# Reading the interface of a minibinder against a cyanobacterial HAD family hydrolase

The target was a HAD family hydrolase from Cyanophyceae. The site was a proline-rich stretch of its surface, flanked by helices bearing aromatic side chains.

Target sequence: MSVTLLCQLPKGTVRFSNIAAVVFDKDGTLANSASYLHQLALERARQVAAIAPDLEAPLLRSFGSSAHQIQPQGLQAVGSRYENLIAAAAHLASYGYGWIAAREIAEQAFAEADRRFSPKAPFTPPLPGVIDLLQRLKTAGLALAVLSGDRTEEVQAFLATYQLAHFFRSAMGSDRLPAKPDPTPLKKICAELAIPPAQTVVIGDADADGLMAQRARAAGCIGVTWGWPQPPSLQYCTCTVNEPTQIQILPADQQGT

Starting minibinder, 63 residues: MTVEEAYEAMFEIMLVATRPDATKEELEASIRALEKVLEKTDNPRVLYVIRIIIGSIEEKLAS

Co-folded model of the target and the binder:
């Protein structure tokens, strides 16, 4: 089944015709992850500072964090655990450690910080209005999937914890395929759904989602800002909305050709 | 209570309730604190999330 999706904007509407599937990002789109990511950045910096006190403030700046907020386009929010680990190791190397020692110290600091916020799912509850959006899309007959930078196990844990798994025909993390903005994971999801990228809309809160959608030749990307206290500035999405209610589905009898 | 305040309160409560060494008393206090958030919040979608979290803590208490 295919429908028309609308984005209701202050200056008018953007239409996505002949849509059969929607692929969601998790963190910052479905999941309220800002507080979790901010506190994790603070704890990672504190753990390194236990060994190298002068590095706390420089690390927070590199992570894209302060004592009070996290930047939605910064390293902690956008980057992988590995990318953040290497940044921390680079600071330790500049402080005077050899590279192997710097990496070992960073890994131990990150493992300790991870333990404090494990498991992740309880700290990242669904954002307000996203469950209603999922219900409206499912009721309209759309195939739904999740594609996240998290490991597949973490995605599945989030969906199970909040009883959301029944909405989704596919859920994929970054542990099997190249990370966003590489188009390969989106193309694989579309193949699993038996729905072409041209009938698929991506919904996400990062430029990587918009770029991935473009590279996969998806129908488009709806950028969302509702997952962050400081709204991200998105450059690669077809349109940007700040509340889930701005995404509407045209009934079959109101759909134009 | 705003949606943002409710989510902040939930985050702080879960720092205690997710600990492997959380005591029965701490888990029970976490449930009581979440119930107070329920009383102060009228957004149906926030209420749903809080109820799921309470249920998960109740399961942990029962195990």

All structures and binding outcomes here were computed, not measured.

At the start, binder helix 1 laid V3, Y7, F11, M14, L15 and T18 across a surface that included target Y36, F117, F123 and P128. Binder helix 3 placed Y48 on target I131, V49 on target P126, and I52 and I53 on target Y162. Each round modified the running best, initially this design.

## Round 1: L15->T/T18->M

With L15->T/T18->M, the binder ended up binding worse in the prediction. Binder L15 had rested on target F117 and F123, and binder T18 on target P122 and F123. The variant could not be placed reliably, so there were no new contacts to interpret. Threonine may have covered the aromatic rings poorly, or methionine may have crowded its neighbors, but the pairing left this open. The starting design remained the running best.

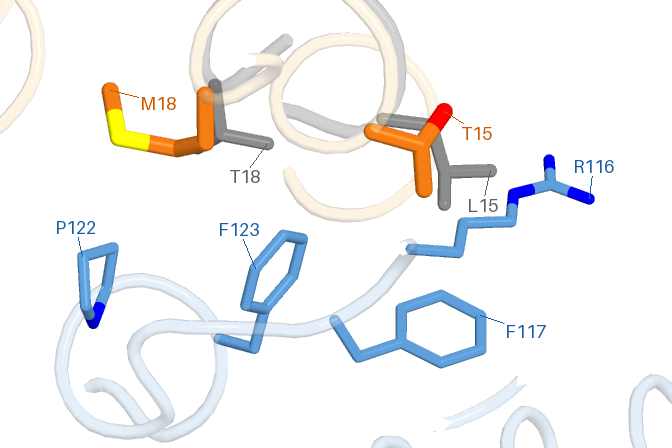
L15->T/T18->M near target R116, F117, P122 and F123, with old side chains in gray, new ones in orange and target residues in blue. Throughout, dashed lines are the polar contacts of just the one model drawn; some don't hold up in repeat predictions, and the text doesn't count them.

## Round 2: E12->F/I53->H

The binder was changed by E12->F/I53->H, and what followed was better predicted binding. On binder helix 1, E12 had lacked a steady partner, whereas phenylalanine lay against target Q39. On helix 3, histidine kept isoleucine's contact with target Y162 and also reached target P122. Binder Y48 gained a hydrogen bond to the target Y162 backbone, while binder V49 left target P126.

Broader coverage of the site plausibly helped, though neither change could be credited alone. Both were carried forward.

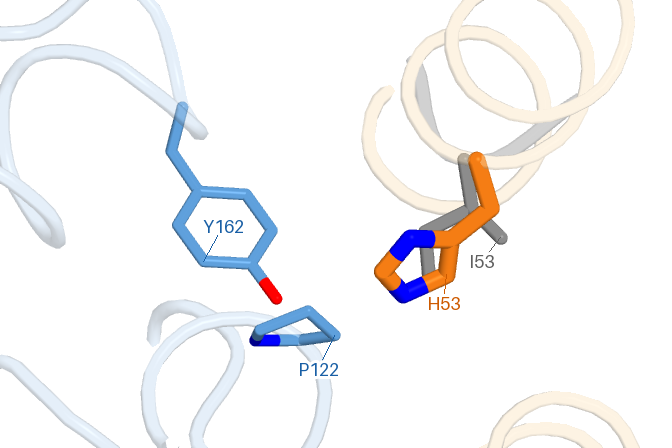
I53->H beside target P122 and Y162.

## Round 3: Y48->Q/I52->V

Carrying Y48->Q/I52->V, the binder was predicted to be weaker than the running best. Binder Y48 had leaned on target I131 and hydrogen-bonded to the target Y162 backbone, but glutamine only grazed I131. Valine at binder 52 held on to target Y162 while losing Q163, and binder R45 came away from target G129.

Both replacements were smaller, so helix 3 probably filled this part of the site less completely. Neither was kept.

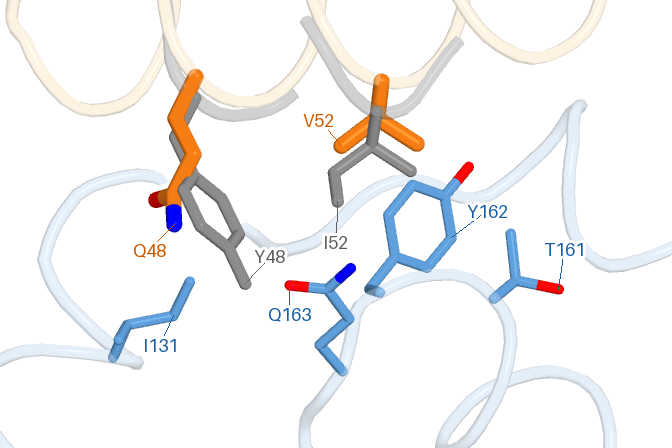
Y48->Q/I52->V with target I131, T161, Y162 and Q163.

## Round 4: L15->Q/Y48->I

As a result of L15->Q/Y48->I, predicted affinity fell sharply. Glutamine at binder 15 still met target F117 and F123 but no longer R116. Isoleucine at binder 48 found no lasting contact, giving up both the packing and the hydrogen bond of tyrosine. Binder R45 shifted from target P128 to I131, binder Y7 lost target P128, and binder F11 lost target S35.

Isoleucine is hydrophobic but lacks tyrosine's reach and hydroxyl, which could account for part of the drop. Its share could not be separated from that of L15->Q, and the running best stood.

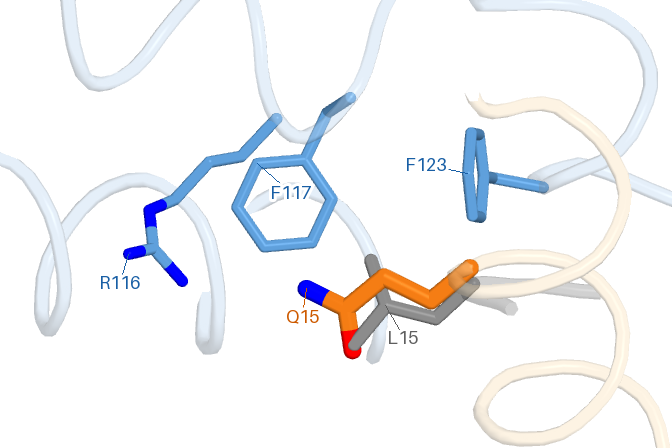
L15->Q next to target R116, F117 and F123.

## Round 5: R19->D/S56->L

The next variant was R19->D/S56->L, and the computed verdict was strongly stabilizing for binding. Binder S56, on helix 3, had made no steady contact, while leucine spanned target P122 and T161. Nearby, binder I52 picked up target T161, and binder H53 formed hydrogen bonds to target Y162 and the target P122 backbone.

Leucine suits a proline ring and a threonine methyl group, so added nonpolar packing was the most visible explanation. Binder loop position 19 had no steady partner either way, although its charge reversal could have mattered indirectly. Both changes entered the running best.

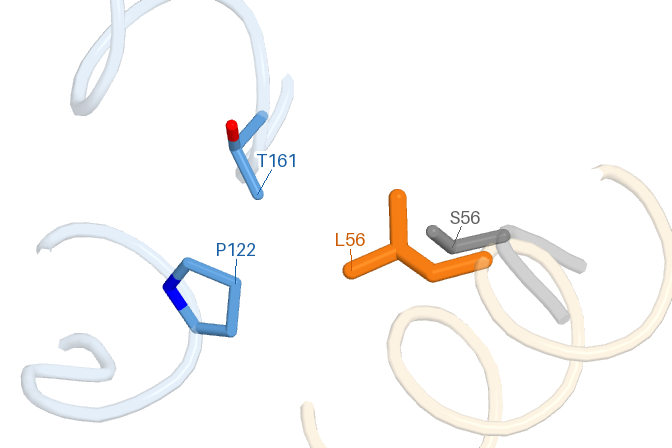
S56->L with target P122 and T161.

## Round 6: H53->N

As for H53->N, the binder ended up with far worse predicted binding. Histidine had packed against target Y162 and hydrogen-bonded to both that residue and the target P122 backbone. Asparagine merely brushed the two. Binder T18 also lost target P122 and binder L56 lost target T161, though binder M10 gained target P125.

One reading was that the shorter amide sat in the interface without satisfying its polar groups, unsettling its neighbors as well. Histidine stayed.

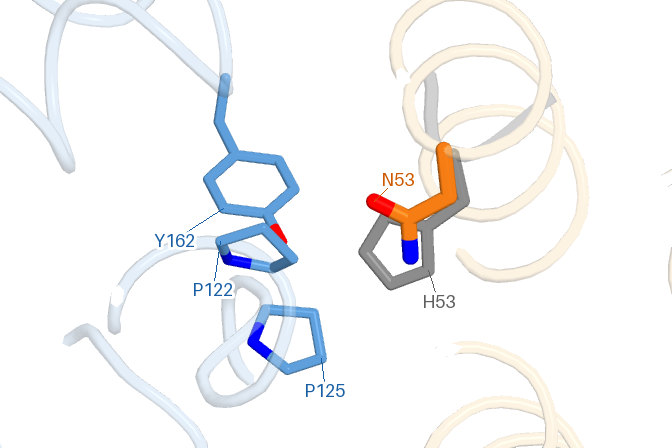
H53->N among target P122, P125 and Y162.

## Round 7: Y7->R/F12->Y

Helix 1 was changed by Y7->R/F12->Y, and a large impairment in modelled binding followed. Binder Y7 had lain against target N32, P125 and P128 while hydrogen-bonding to the P126 backbone. Arginine kept only a faint touch on target N32, and binder V3 and R45 both lost target P128. Tyrosine at binder 12 traded packing on target Q39 for a hydrogen bond to it.

Aromatic rings sit well against prolines, making the lost ring at position 7 a reasonable suspect, though this pair did not isolate it. Both changes were dropped.

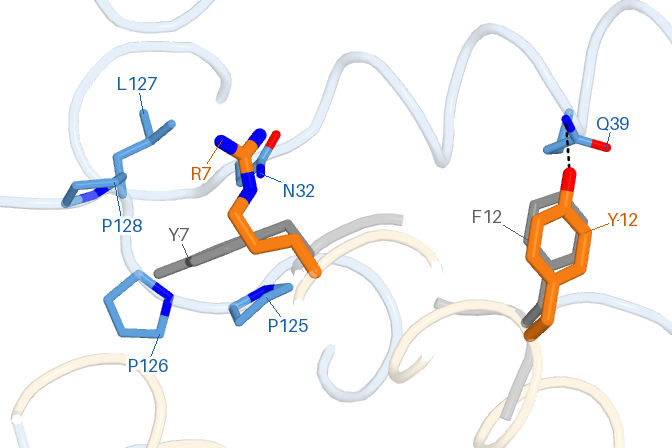
Y7->R/F12->Y with target N32, Q39 and P125 through P128.

## Round 8: R45->D

Carrying R45->D, the design was expected to be a stronger binder than the running best. On binder helix 3, arginine had touched target P128 and formed a salt bridge with target D132. Aspartate kept the proline contact, gave up the bridge and hydrogen-bonded to the backbone of target G129.

An exposed salt bridge on a flexible side chain is often worth little, and a short carboxylate accepting a backbone hydrogen bond may have fitted this loop better. The change was carried forward.

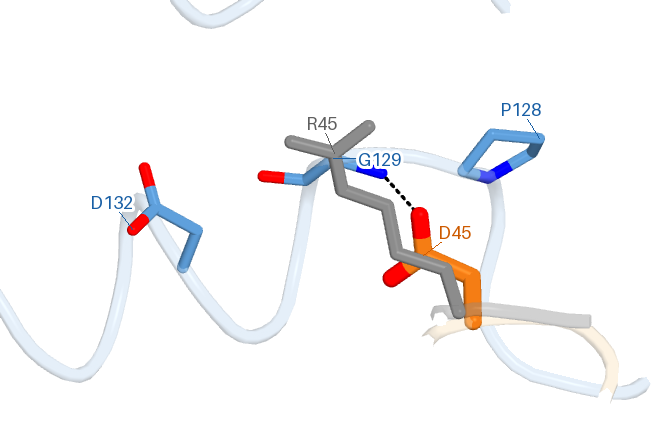
R45->D near target P128, G129 and D132.

## Round 9: H53->A

After H53->A, predicted affinity held. Alanine lost histidine's hydrogen bonds and its packing on target Y162, while binder M10 gained target P125 and binder V49 gained target P126.

Those gains may have compensated, or the hydrogen bonds may have offered little net benefit. Set beside round 6, this suggested that a small nonpolar group was easier to accommodate than a poorly paired amide. The running best kept H53.

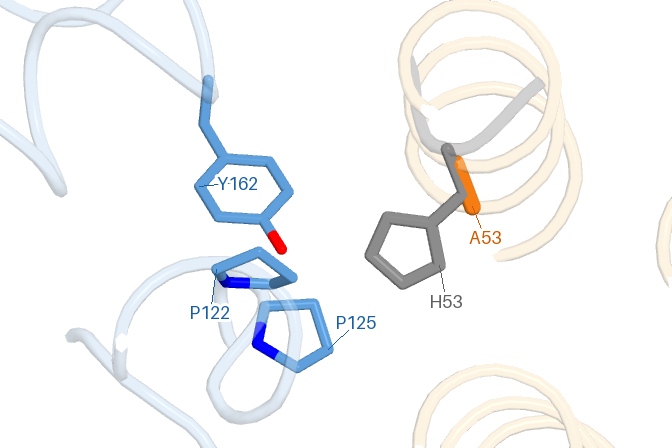
H53->A alongside target P122, P125 and Y162.

## Round 10: L15->E

The change here was L15->E, and the predicted verdict was neutral for binding. Leucine had contacted target R116, F117 and F123. Glutamate retained F123 and formed a salt bridge with R116.

The charge pair plausibly repaid the lost packing, as can happen where an aromatic patch borders a basic residue. Binder L15 was retained.

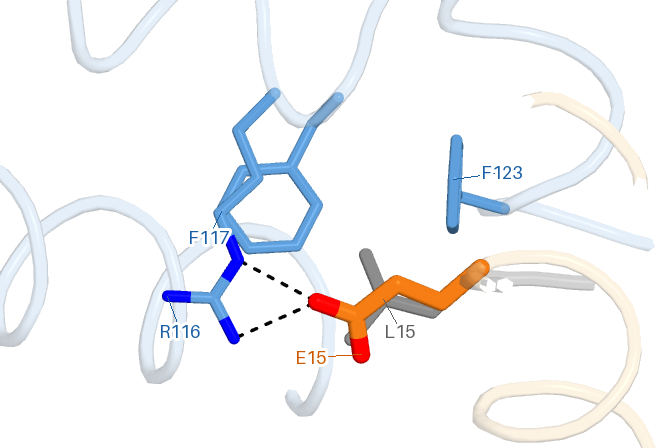
L15->E with target R116, F117 and F123.

## Round 11: I52->L

With I52->L, the binder was predicted to bind about as well as before. Isoleucine had sat on target T161 and Y162, whereas leucine sat on Y162 and Q163. The two side chains have the same size and differ in branching, so exchanging one flanking contact for another was apparently an even trade. The running best did not change.

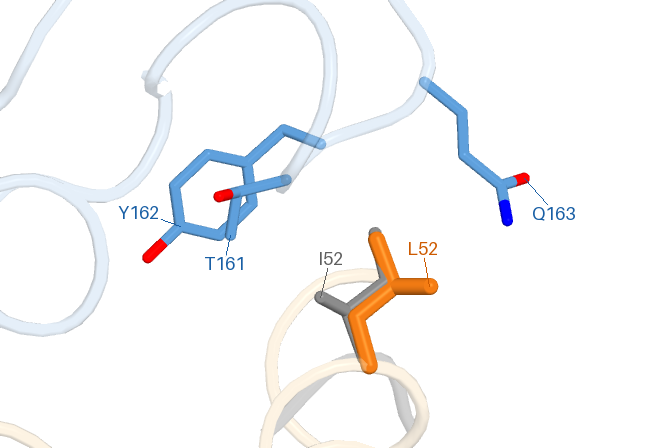
I52->L beside target T161, Y162 and Q163.

## Round 12: E4->Q/F12->Q

The binder was changed by E4->Q/F12->Q, with no net effect on computed binding. Binder position 4 had no steady contact before or after. Glutamine at binder 12 lost the packing on target Q39, while binder E8 gained a hydrogen bond to target S35.

The F12 ring therefore looked dispensable in this setting, perhaps because the new bond made up for it. Neither change was adopted.

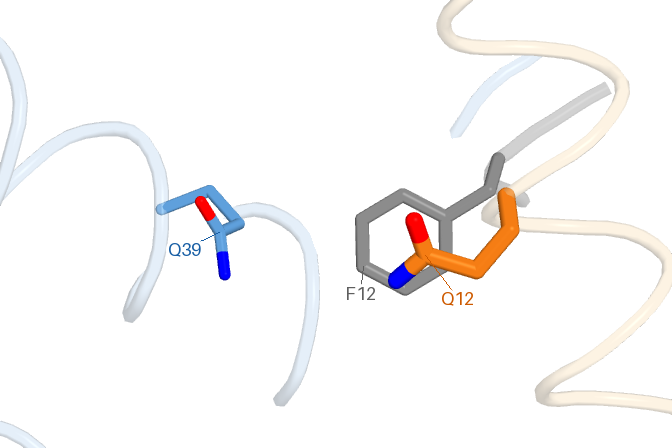
F12->Q next to target Q39.

## Round 13: Y7->F

Carrying Y7->F, the design was predicted to bind much like the running best. Without the hydroxyl, it lost the hydrogen bond to the target P126 backbone and the contact with target N32, but the ring stayed on target P125 and P128.

That pointed to ring-on-proline packing as the main contribution of binder position 7. Tyrosine remained in place.

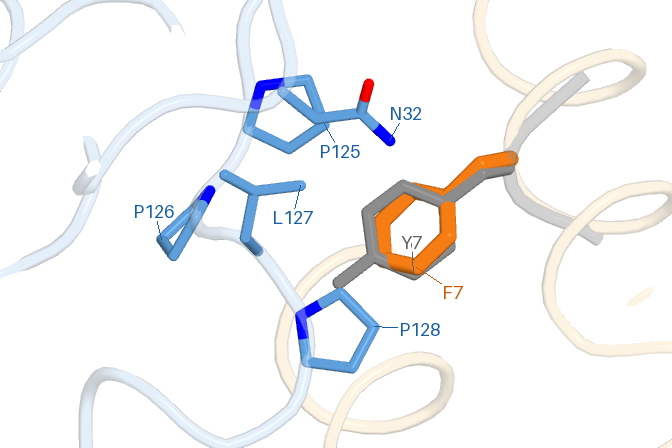
Y7->F with target N32, P125, P126, L127 and P128.

## Round 14: T18->N/I52->V

Following T18->N/I52->V, modelled affinity stayed about level. Asparagine at binder 18 still met target P122 and F123, and valine at binder 52 still met target T161 and Y162, so these modest changes preserved their partners.

The tolerance of valine here suggested that Y48->Q had been the costlier half of round 3, although the surrounding design differed. The pair was not carried forward.

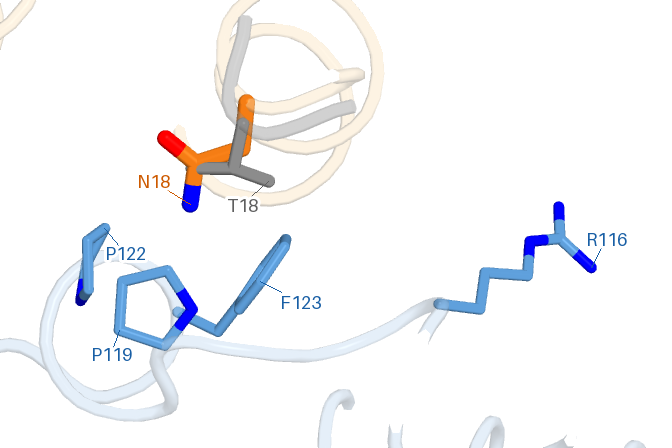
T18->N near target R116, P119, P122 and F123.

## Round 15: Y7->R

For Y7->R on its own, the computed verdict was destabilizing for binding. Arginine again only skimmed target N32, abandoning target P125, P128 and the P126 backbone. Binder L56 also slipped off target P122.

Since phenylalanine had shed the same hydrogen bond without penalty, the likely problem was replacing a ring with a flexible, charged chain against the prolines. The running best kept Y7.

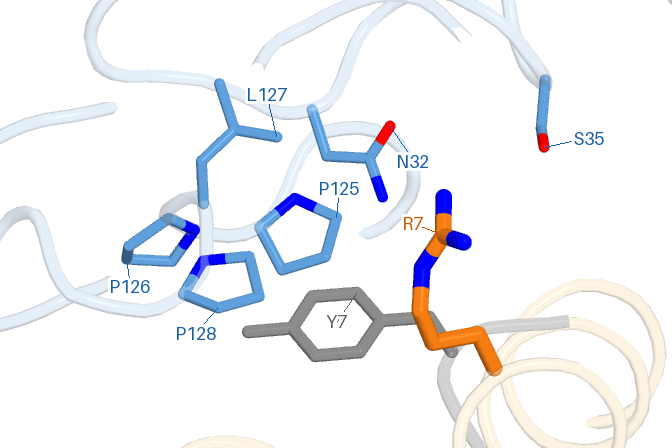
Y7->R with target N32, S35 and P125 through P128.

## Round 16: D45->Y/Y48->G

As for D45->Y/Y48->G, predicted binding ended up worse. Tyrosine at binder 45 lay against target P128, G129 and D132, hydrogen-bonding to D132 in place of the G129 backbone. Glycine at binder 48 lost both target I131 and the bond to the target Y162 backbone.

Removing Y48 may have outweighed any gain at position 45, and glycine also tends to loosen helices, but the two effects were not separated. Neither change was kept.

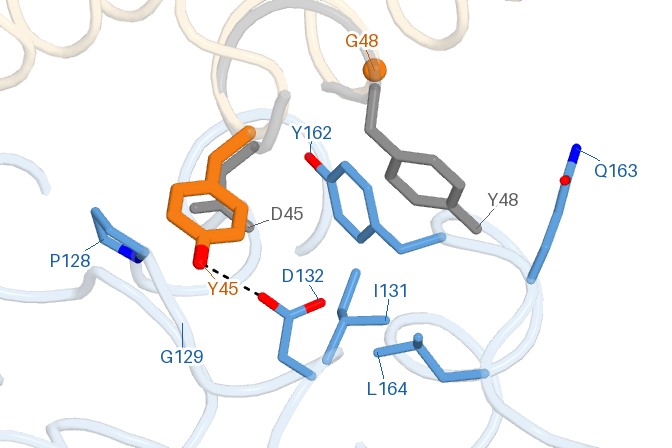
D45->Y/Y48->G among target P128, G129, I131, D132 and Y162.

## The best design and what this target wants

The overall best came from round 8. It carried E12->F/R19->D/R45->D/I53->H/S56->L and was predicted to bind far better than the start, with a confidently modelled interface.

Final sequence: MTVEEAYEAMFFIMLVATDPDATKEELEASIRALEKVLEKTDNPDVLYVIRIHIGLIEEKLAS

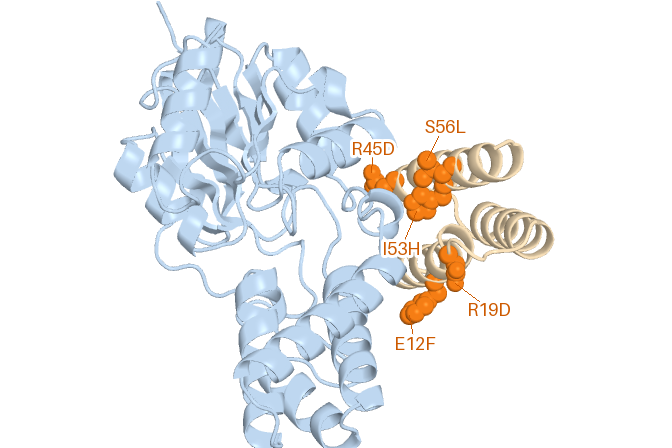
The final complex, with the target in pale blue, the binder in pale orange and side chains that differ from the start as orange spheres.

On binder helix 1, the predictions favored an aromatic ring at position 7, either tyrosine or phenylalanine, against target P125 and P128. Binder F11 contacted a broad patch including target Y36, F117 and F123, but was never varied. Binder position 15 accepted leucine, or glutamate paired with target R116, and positions 12 and 18 showed some latitude.

On binder helix 3, they favored aspartate at 45 by the target G129 backbone, tyrosine at 48 between target I131 and Y162, and an aliphatic side chain at 52. Histidine or alanine served at 53. Leucine at 56, covering target P122 and T161, belonged to the largest predicted gain, together with D19.

The predictions argued against arginine at binder 7 and asparagine at binder 53, and against the L15->T/T18->M pair. Every variant that replaced binder Y48 also fared worse, although each carried a second change. Overall, they favored keeping the target's prolines and aromatic rings covered, and using polar groups in the interface where they could reach a partner.